# Mutations at an antibody interface with a Hyphomicrobium META domain-containing protein

A loop proline, preceded by two methionines and a cysteine, marked the site studied on a META domain-containing protein from Hyphomicrobium. The binder was an antibody Fv. All structures and outcomes were computed from models of the interface, and none was measured.

Target sequence: MTDITWLAEDIEGRGVVDNVASTFRIDASGKLSGAGGCNRISGTAKIAGEKIAIAPPATTRMMCPPAVMDQEQKFLGALTRARSYKLEGSILRLQGEDGAELLRLVKSD

Starting Fv: VH: EVQLQQSGAELVRPGASVKLSCTASGFSIYILGLHWVKQRPEQGLEWIGRINRRLGSAEYDPSFQGKATITADTSSNTAYLELSSLTSEDTAVYYCTRMGPEENHALKYWGQGTSVTVSS VL: DIQMTQSPASLSASVGETVTITCRASGNLYSLFAWYQQKQGKSPQLLVYNANNLADGVPSRFSGSGSGTQYSLKINSLQPEDFGSYYCQHSDSYGKFTFGGGTKLEVK

In silico complex, binder last:
Amino acid sequence: MTDITWLAEDIEGRGVVDNVASTFRIDASGKLSGAGGCNRISGTAKIAGEKIAIAPPATTRMMCPPAVMDQEQKFLGALTRARSYKLEGSILRLQGEDGAELLRLVKSD
Amino acid sequence: EVQLQQSGAELVRPGASVKLSCTASGFSIYILGLHWVKQRPEQGLEWIGRINRRLGSAEYDPSFQGKATITADTSSNTAYLELSSLTSEDTAVYYCTRMGPEENHALKYWGQGTSVTVSS
Amino acid sequence: DIQMTQSPASLSASVGETVTITCRASGNLYSLFAWYQQKQGKSPQLLVYNANNLADGVPSRFSGSGSGTQYSLKINSLQPEDFGSYYCQHSDSYGKFTFGGGTKLEVK
Repeated sequence: MTDITWLAEDIEGRGVVDNVASTFRIDASGKLSGAGGCNRISGTAKIAGEKIAIAPPATTRMMCPPAVMDQEQKFLGALTRARSYKLEGSILRLQGEDGAELLRLVKSD
Repeated sequence: EVQLQQSGAELVRPGASVKLSCTASGFSIYILGLHWVKQRPEQGLEWIGRINRRLGSAEYDPSFQGKATITADTSSNTAYLELSSLTSEDTAVYYCTRMGPEENHALKYWGQGTSVTVSS
Repeated sequence: DIQMTQSPASLSASVGETVTITCRASGNLYSLFAWYQQKQGKSPQLLVYNANNLADGVPSRFSGSGSGTQYSLKINSLQPEDFGSYYCQHSDSYGKFTFGGGTKLEVK
């Protein structure tokens, strides 16, 4: 799952705003980078087997419309709550502690 | 590599219609939508509209409502721009373009442009 | 609908000079703002997105700034390859894009 830019298609069953990209990439060293929707994000992730833990990402401080900011906050919250993942071809699913799907993502570019 | 390849130049008569194509490679056109932009000779850029991600709806600038129709074909990974009731004001280069995955609300990838000339 | 006024429409400058191009909107804008360069006969190229983020491969002599109703693109120490046309672009919360009228940057 590392060194791939993942694009969110769904955040906790509510989809995404059509023209707002929420993305992340985790490199081989565990560094996370991406876009929350409005702001660039950066941080760290720990991956062991099917387990994942993402520290709360740092963000830039740009202002965007309310719907964009809302998606960004939900995306970042979902990342922070993720505990495990499944990789099925080009689809990545992140689950929380209780096994609920928090994010569904697709390979981007 | 992400690429957008557009169809060739068109020479058409007033009152006719033309359908332009834009074929994507290196990605699925349904990921972030696809936009169309018009540029008349020695003029600026005009946003025509887009086809939304996951299909099947398109949005248009009000000035292109009724003039432009944007569609896509899943099997060929191709988007289309149809222009109807052509006049000399439709003489322009037409670009297809797409956002990048981190470049929100900005057009990162551009096709080479298709020249449309409307002449009698 | 937000109207965009880009100024100046044309600008003459010498290599090594610093220039600023401005876009002003009829209403308050969010940071959903981009700048493009277009050289004669070529497709536009993205320079800046989200008002102040440089796109990949764009030299650091380019910078974007602004908020609310005014946004600027600054080019420090012009190089020969910087001459051409420049466009600002805004996206509203519904994903409708609007371009400024453009600025033609010519060598003096």

Numbering is sequential along each chain and follows no antibody scheme. Binder residues are labelled heavy-chain or light-chain, and unlabelled residues belong to the target. Each variant was built on and compared with the best design so far, called the parent.

## The heavy-chain loops and the target strands

The first variant combined heavy-chain I31F and R50A. The isoleucine had grazed L7 and K107, and the arginine had rested against N19. Predicted binding was far worse than that of the parent. No reliable pose emerged, so contacts could not explain the loss.

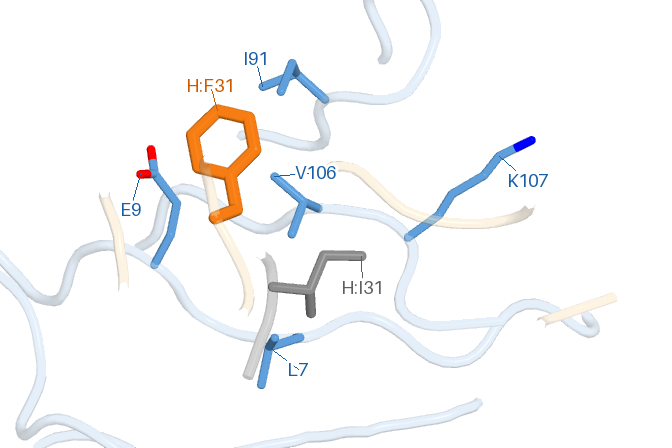
Heavy-chain I31F near L7, V106 and K107, with the old side chain gray, the new one orange and target residues blue. Only one of the repeated predictions is pictured each time, with dashes for its possible hydrogen bonds; the discussion ignores those that don't recur across predictions.

Heavy-chain P101L in CDR-H3 and light-chain S93Q in CDR-L3 replaced a proline lying against T5 and S108 and a serine touching P65. Predicted binding went up, and this variant became the parent. The leucine met strand residue T23 and the glutamine kept P65. The longer side chains may have fitted well enough to offset a lost hydrogen bond from heavy-chain N104 to G37.

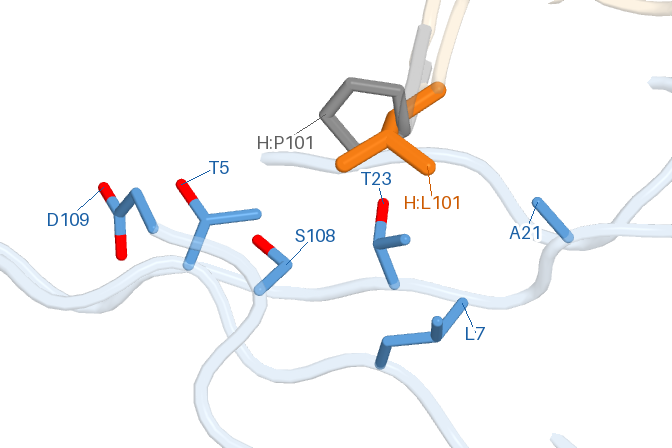
Heavy-chain P101L among T5, T23 and S108.

Heavy-chain R53T removed an arginine that lay against L7 and formed a salt bridge with E9, while light-chain N52L replaced an asparagine at the edge of M62. The modelled interface bound worse. The leucine packed against M62, but the threonine made no lasting contact, and heavy-chain R54 also lost its bridge to E9. New salt bridges to D18 and R40 apparently did not compensate.

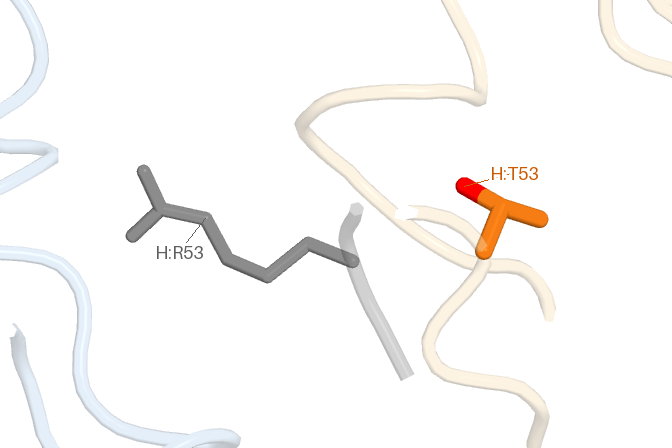
Heavy-chain R53T, with the old binder laid onto the new pose and no target residue close enough to draw.

Heavy-chain I31V and E102L shortened a side chain touching V106 and replaced a glutamate that skimmed G34 and A35. Predicted binding was enhanced, and both mutations were carried forward. The valine kept V106, the leucine settled against G34 and R40, and the light-chain Q93 backbone gained a hydrogen bond to N19. Glycine leaves a strand's backbone exposed, and leucine plausibly covered that surface better than a carboxylate, which is costly to strip of water.

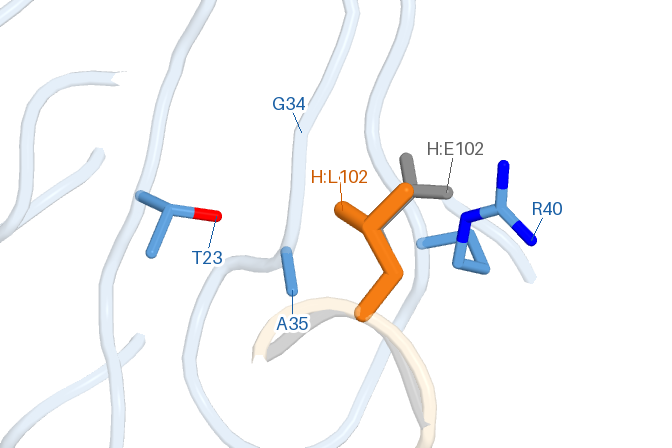
Heavy-chain E102L beside G34, A35 and R40.

## The loops around P65 and N19

Light-chain Y30W and G95A enlarged a tyrosine lying along M63, C64 and P65 and a glycine just within reach of N19. The complex was predicted to be far less stable. The tryptophan added P66 and the alanine met N19, but hydrogen bonds from light-chain Q93 to N19 and heavy-chain H105 to G37 disappeared. The added bulk may have displaced neighbouring loops.

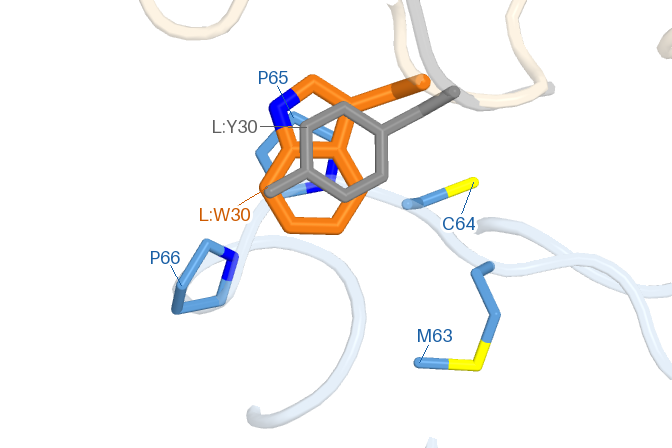
Light-chain Y30W alongside M63, C64, P65 and P66.

Heavy-chain R50Y, N52K and L101K changed residues next to N19, D18 and T23, respectively. With them, light-chain Q93W replaced a glutamine that touched P65 and hydrogen-bonded to N19 and A67. This Fv was expected to be a far weaker binder than the parent. It could not be placed with confidence, leaving the cause unresolved.

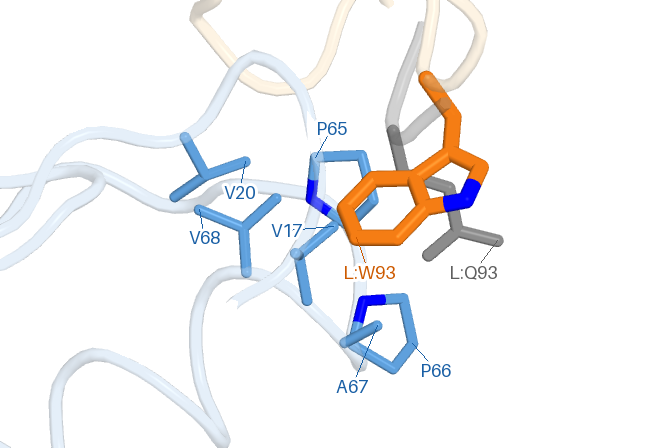
Light-chain Q93W near P65, A67 and V68.

Heavy-chain N52T, M99D and L101V altered a contact with D18, a faint one with N19 and A21, and one with T23. Light-chain S31L also replaced a serine that touched M62 and hydrogen-bonded to the M63 backbone. Computed binding was far worse than the parent's, with no dependable pose. Burying the new aspartate could have been costly, but its effect was not isolated.

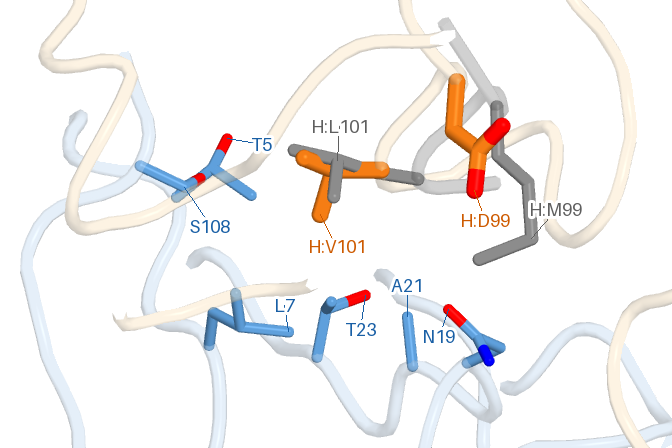
Heavy-chain L101V and M99D with N19, A21 and T23.

Heavy-chain R54A removed a positive charge close to the target's R104, and light-chain G95R added one where glycine had brushed N19. Predicted binding went down sharply. The new arginine formed a salt bridge with D18, but the pose shifted, separating heavy-chain N104 from C38 and light-chain Y30 from M63. As with alanine, the glycine's position may have had little room for a side chain.

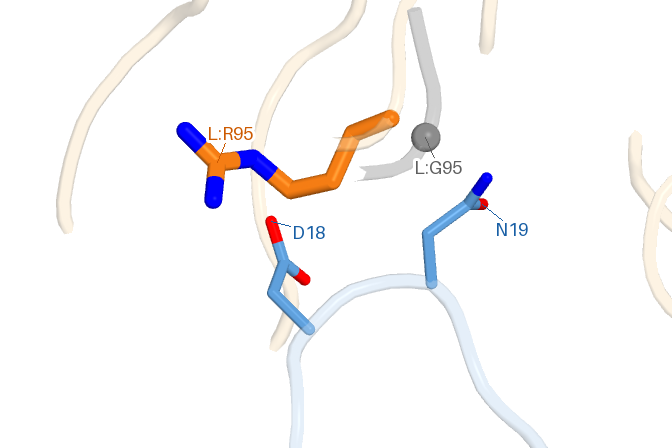
Light-chain G95R beside D18 and N19.

## CDR-H3 and the surface from T23 to C38

Heavy-chain L101F and light-chain N52E replaced the leucine on T23 and the asparagine bordering M62. The interface was predicted to bind worse. The phenylalanine reached L7, T23 and S108 and the glutamate met M62, but heavy-chain V31 lost V106 and heavy-chain N104 lost its hydrogen bond to the C38 backbone. The local gains seemed to come at the expense of the surrounding fit.

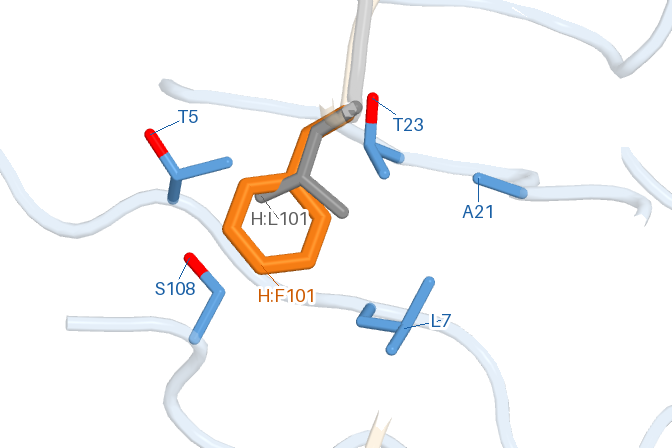
Heavy-chain L101F among L7, T23 and S108.

Heavy-chain L102E and N104T changed the residues on G34, R40 and C38, while light-chain Y30F and Q93S changed two flanking P65. Modelled binding was greatly diminished. The phenylalanine kept the tyrosine's contacts and the glutamate hydrogen-bonded to S33. However, the threonine only skimmed C38, and the serine lacked the glutamine's bonds to N19 and A67. Losing these polar anchors probably contributed.

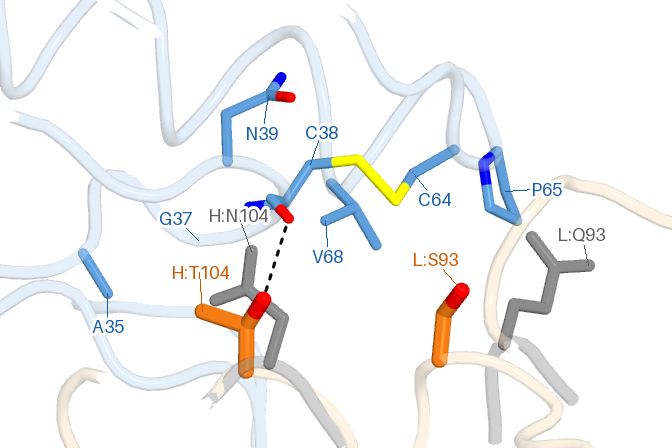
Light-chain Q93S and heavy-chain N104T near G37, C38 and P65, with the old binder laid onto the new pose.

Heavy-chain L101P and L102D removed the leucines on T23, G34 and R40. They came with heavy-chain H105F, at a histidine touching V20 and V68 and bonded to G37, and light-chain Q93V, at the glutamine spanning N19 and A67. The predicted complex was far less stable. The phenylalanine kept both target valines, but the proline moved to T5, the aspartate traded packing for a hydrogen bond to T23, and the new valine held only P65. The latter three changes seemed the likelier causes.

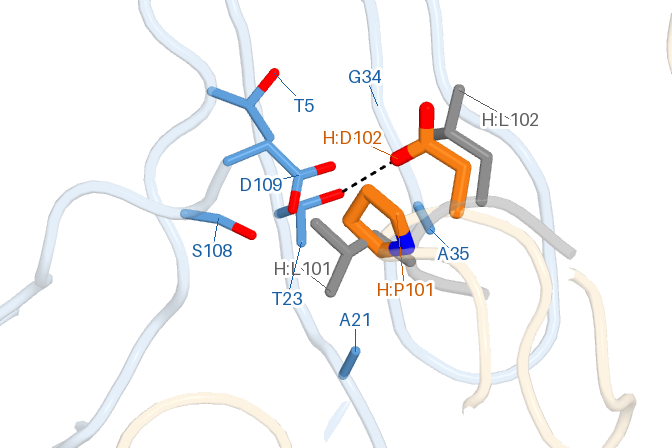
Heavy-chain L101P and L102D with T5, T23 and G34.

## CDR-H2 and the light-chain loops

Light-chain Y30Q and L32E put polar residues where C64 and P65 had been covered. Heavy-chain N52L and light-chain Y94H also changed a contact with D18 and a marginal one with N19. The Fv was predicted to be a much weaker binder than the parent. The pose shifted, and all four new residues made only glancing contacts, consistent with the P65 loop preferring nonpolar partners in CDR-L1.

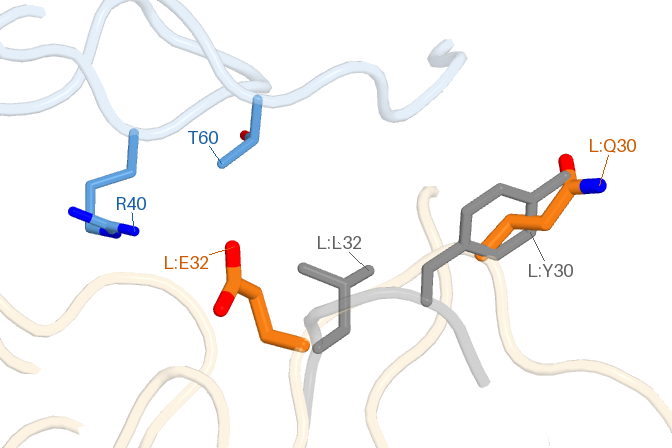
Light-chain Y30Q and L32E near R40 and T60, with the old binder laid onto the new pose.

Heavy-chain V31I and light-chain Q93S restored two starting residues, replacing the valine on V106 and the glutamine on N19, P65 and A67. Predicted binding was worse than the parent's. The isoleucine still touched V106, whereas the serine kept only P65, and heavy-chain N104 moved from C38 to A21 and G37. Loss of the glutamine's reach was a plausible cause.

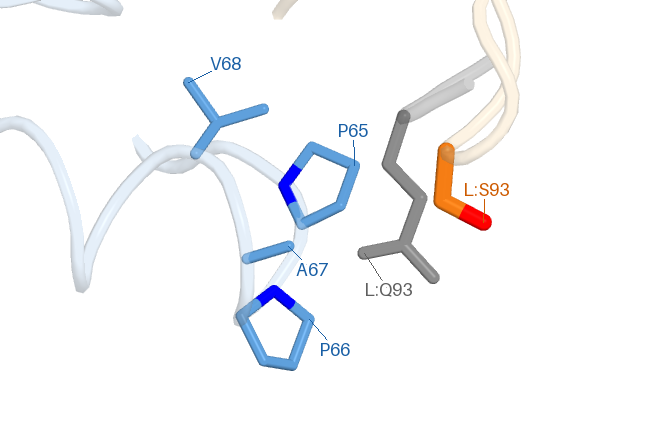
Light-chain Q93S beside P65, A67 and V68.

Heavy-chain R50K and light-chain G95D changed two residues that had only brushed N19. Computed binding fell steeply. Neither replacement held a steady contact, and packing on V106, L7 and C38 was lost elsewhere. The original residues may have helped position the binder's loops despite touching little of the target.

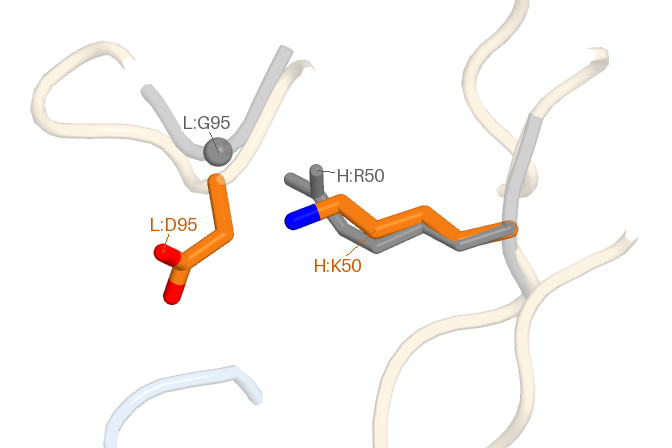
Heavy-chain R50K and light-chain G95D, with the old binder laid onto the new pose and no target residue within drawing range.

Heavy-chain F27L, N52D and L102W altered a faint contact with S108, packing against D18, and packing against G34 and R40. Light-chain Q93R replaced the glutamine on P65 and A67. The modelled interface bound far worse, and its pose was uncertain. An acid beside D18 or excess bulk over G34 might have hurt, but no contacts were available to confirm either.

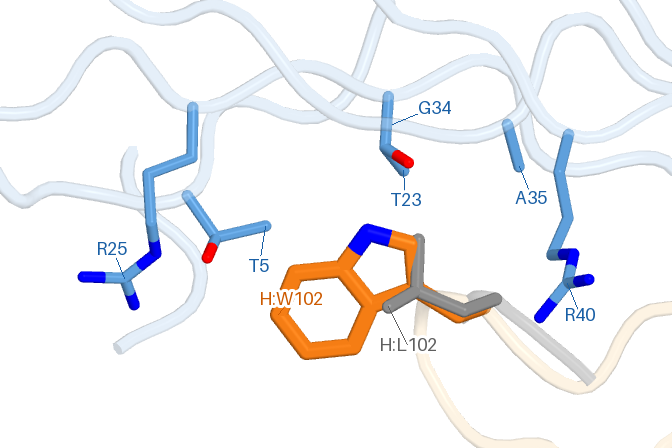
Heavy-chain L102W among T23, R25, G34 and R40.

## CDR-H3 between V20 and G34

Heavy-chain H105F again replaced the histidine on V20, V68 and G37, now with light-chain F33L, Y94S and F97Y. Of those light-chain residues, only the tyrosine had even grazed the target, at N19. Predicted binding was enhanced, and all four mutations entered the parent.

Heavy-chain F105 packed against N19, V20 and V68, and the light-chain D92 backbone hydrogen-bonded to N19, although CDR-L1 lost contacts with M63. A nonpolar ring plausibly suited the two valines. The new light-chain residues made no steady contact but may have reshaped the loops, so the gain could not be assigned to the ring alone.

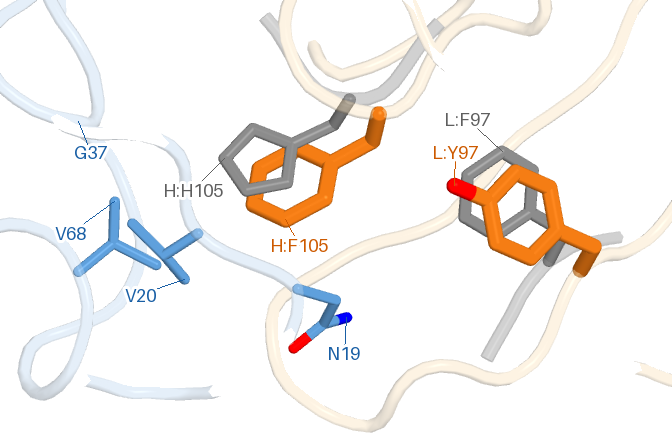
Heavy-chain H105F and light-chain F97Y with N19, V20, G37 and V68.

On this parent, heavy-chain L101P and L102D replaced the leucines covering T23, G34 and A35. The complex was expected to be far less stable. The proline touched T5 and D109, both residues hydrogen-bonded to T23, and the aspartate formed a salt bridge with R25, while light-chain D92 lost its bond to N19. With no other mutation present, the loss belonged to this pair, suggesting that added polar contacts could not replace the leucines' packing.

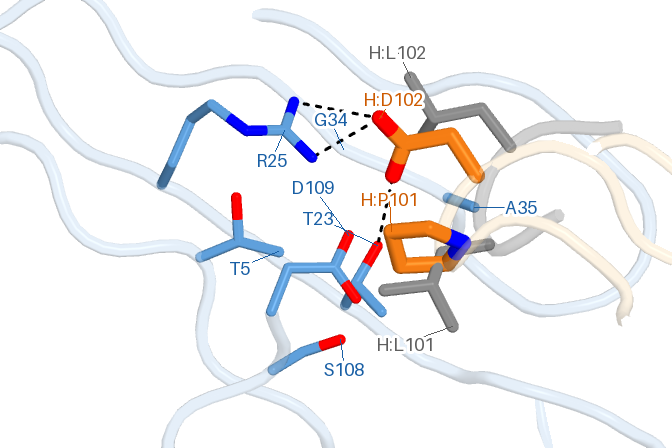
Heavy-chain L101P and L102D near T5, T23, R25 and D109.

## The whole interface

The best design carried heavy-chain I31V, P101L, E102L and H105F with light-chain F33L, S93Q, Y94S and F97Y. It was predicted to bind far better than the starting Fv, and its interface was modelled with confidence.

Final Fv: VH: EVQLQQSGAELVRPGASVKLSCTASGFSIYVLGLHWVKQRPEQGLEWIGRINRRLGSAEYDPSFQGKATITADTSSNTAYLELSSLTSEDTAVYYCTRMGLLENFALKYWGQGTSVTVSS VL: DIQMTQSPASLSASVGETVTITCRASGNLYSLLAWYQQKQGKSPQLLVYNANNLADGVPSRFSGSGSGTQYSLKINSLQPEDFGSYYCQHSDQSGKYTFGGGTKLEVK

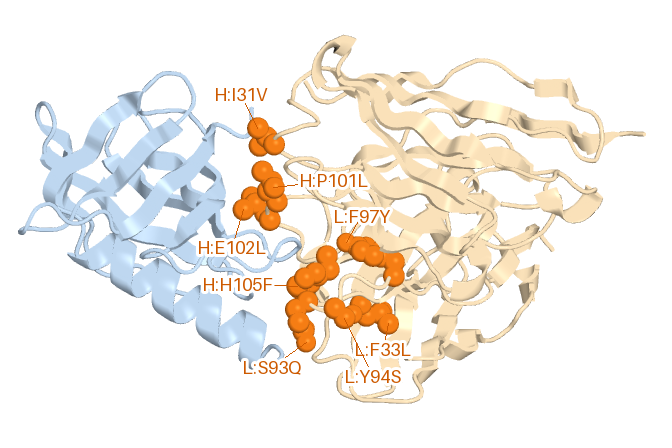
The final complex, with the target pale blue, the binder pale orange and side chains that differ from the start as orange spheres.

The predictions favored a largely nonpolar CDR-H3 face, with heavy-chain L101 on T23, heavy-chain L102 on G34 and A35, and heavy-chain F105 on N19, V20 and V68. Light-chain Y30 and L32 supplied aromatic and aliphatic cover for the P65 loop, joined by glutamine at light-chain position 93, while aliphatic heavy-chain V31 and L32 covered V106 and L7. The favored polar anchors were heavy-chain R53 to E9, heavy-chain N104 to the C38 backbone, and a CDR-L3 backbone hydrogen bond to N19.

The predictions disfavored proline at heavy-chain position 101, acids at heavy-chain position 102, large aromatics at either, and polar replacements for light-chain Y30 and L32. Every variant that replaced light-chain G95 or heavy-chain R50 or N52 fared far worse. Because mutations always came in groups, these preferences remained inferences. Overall, the models favored close packing that preserved the surrounding fit over new salt bridges or bulk that disturbed it.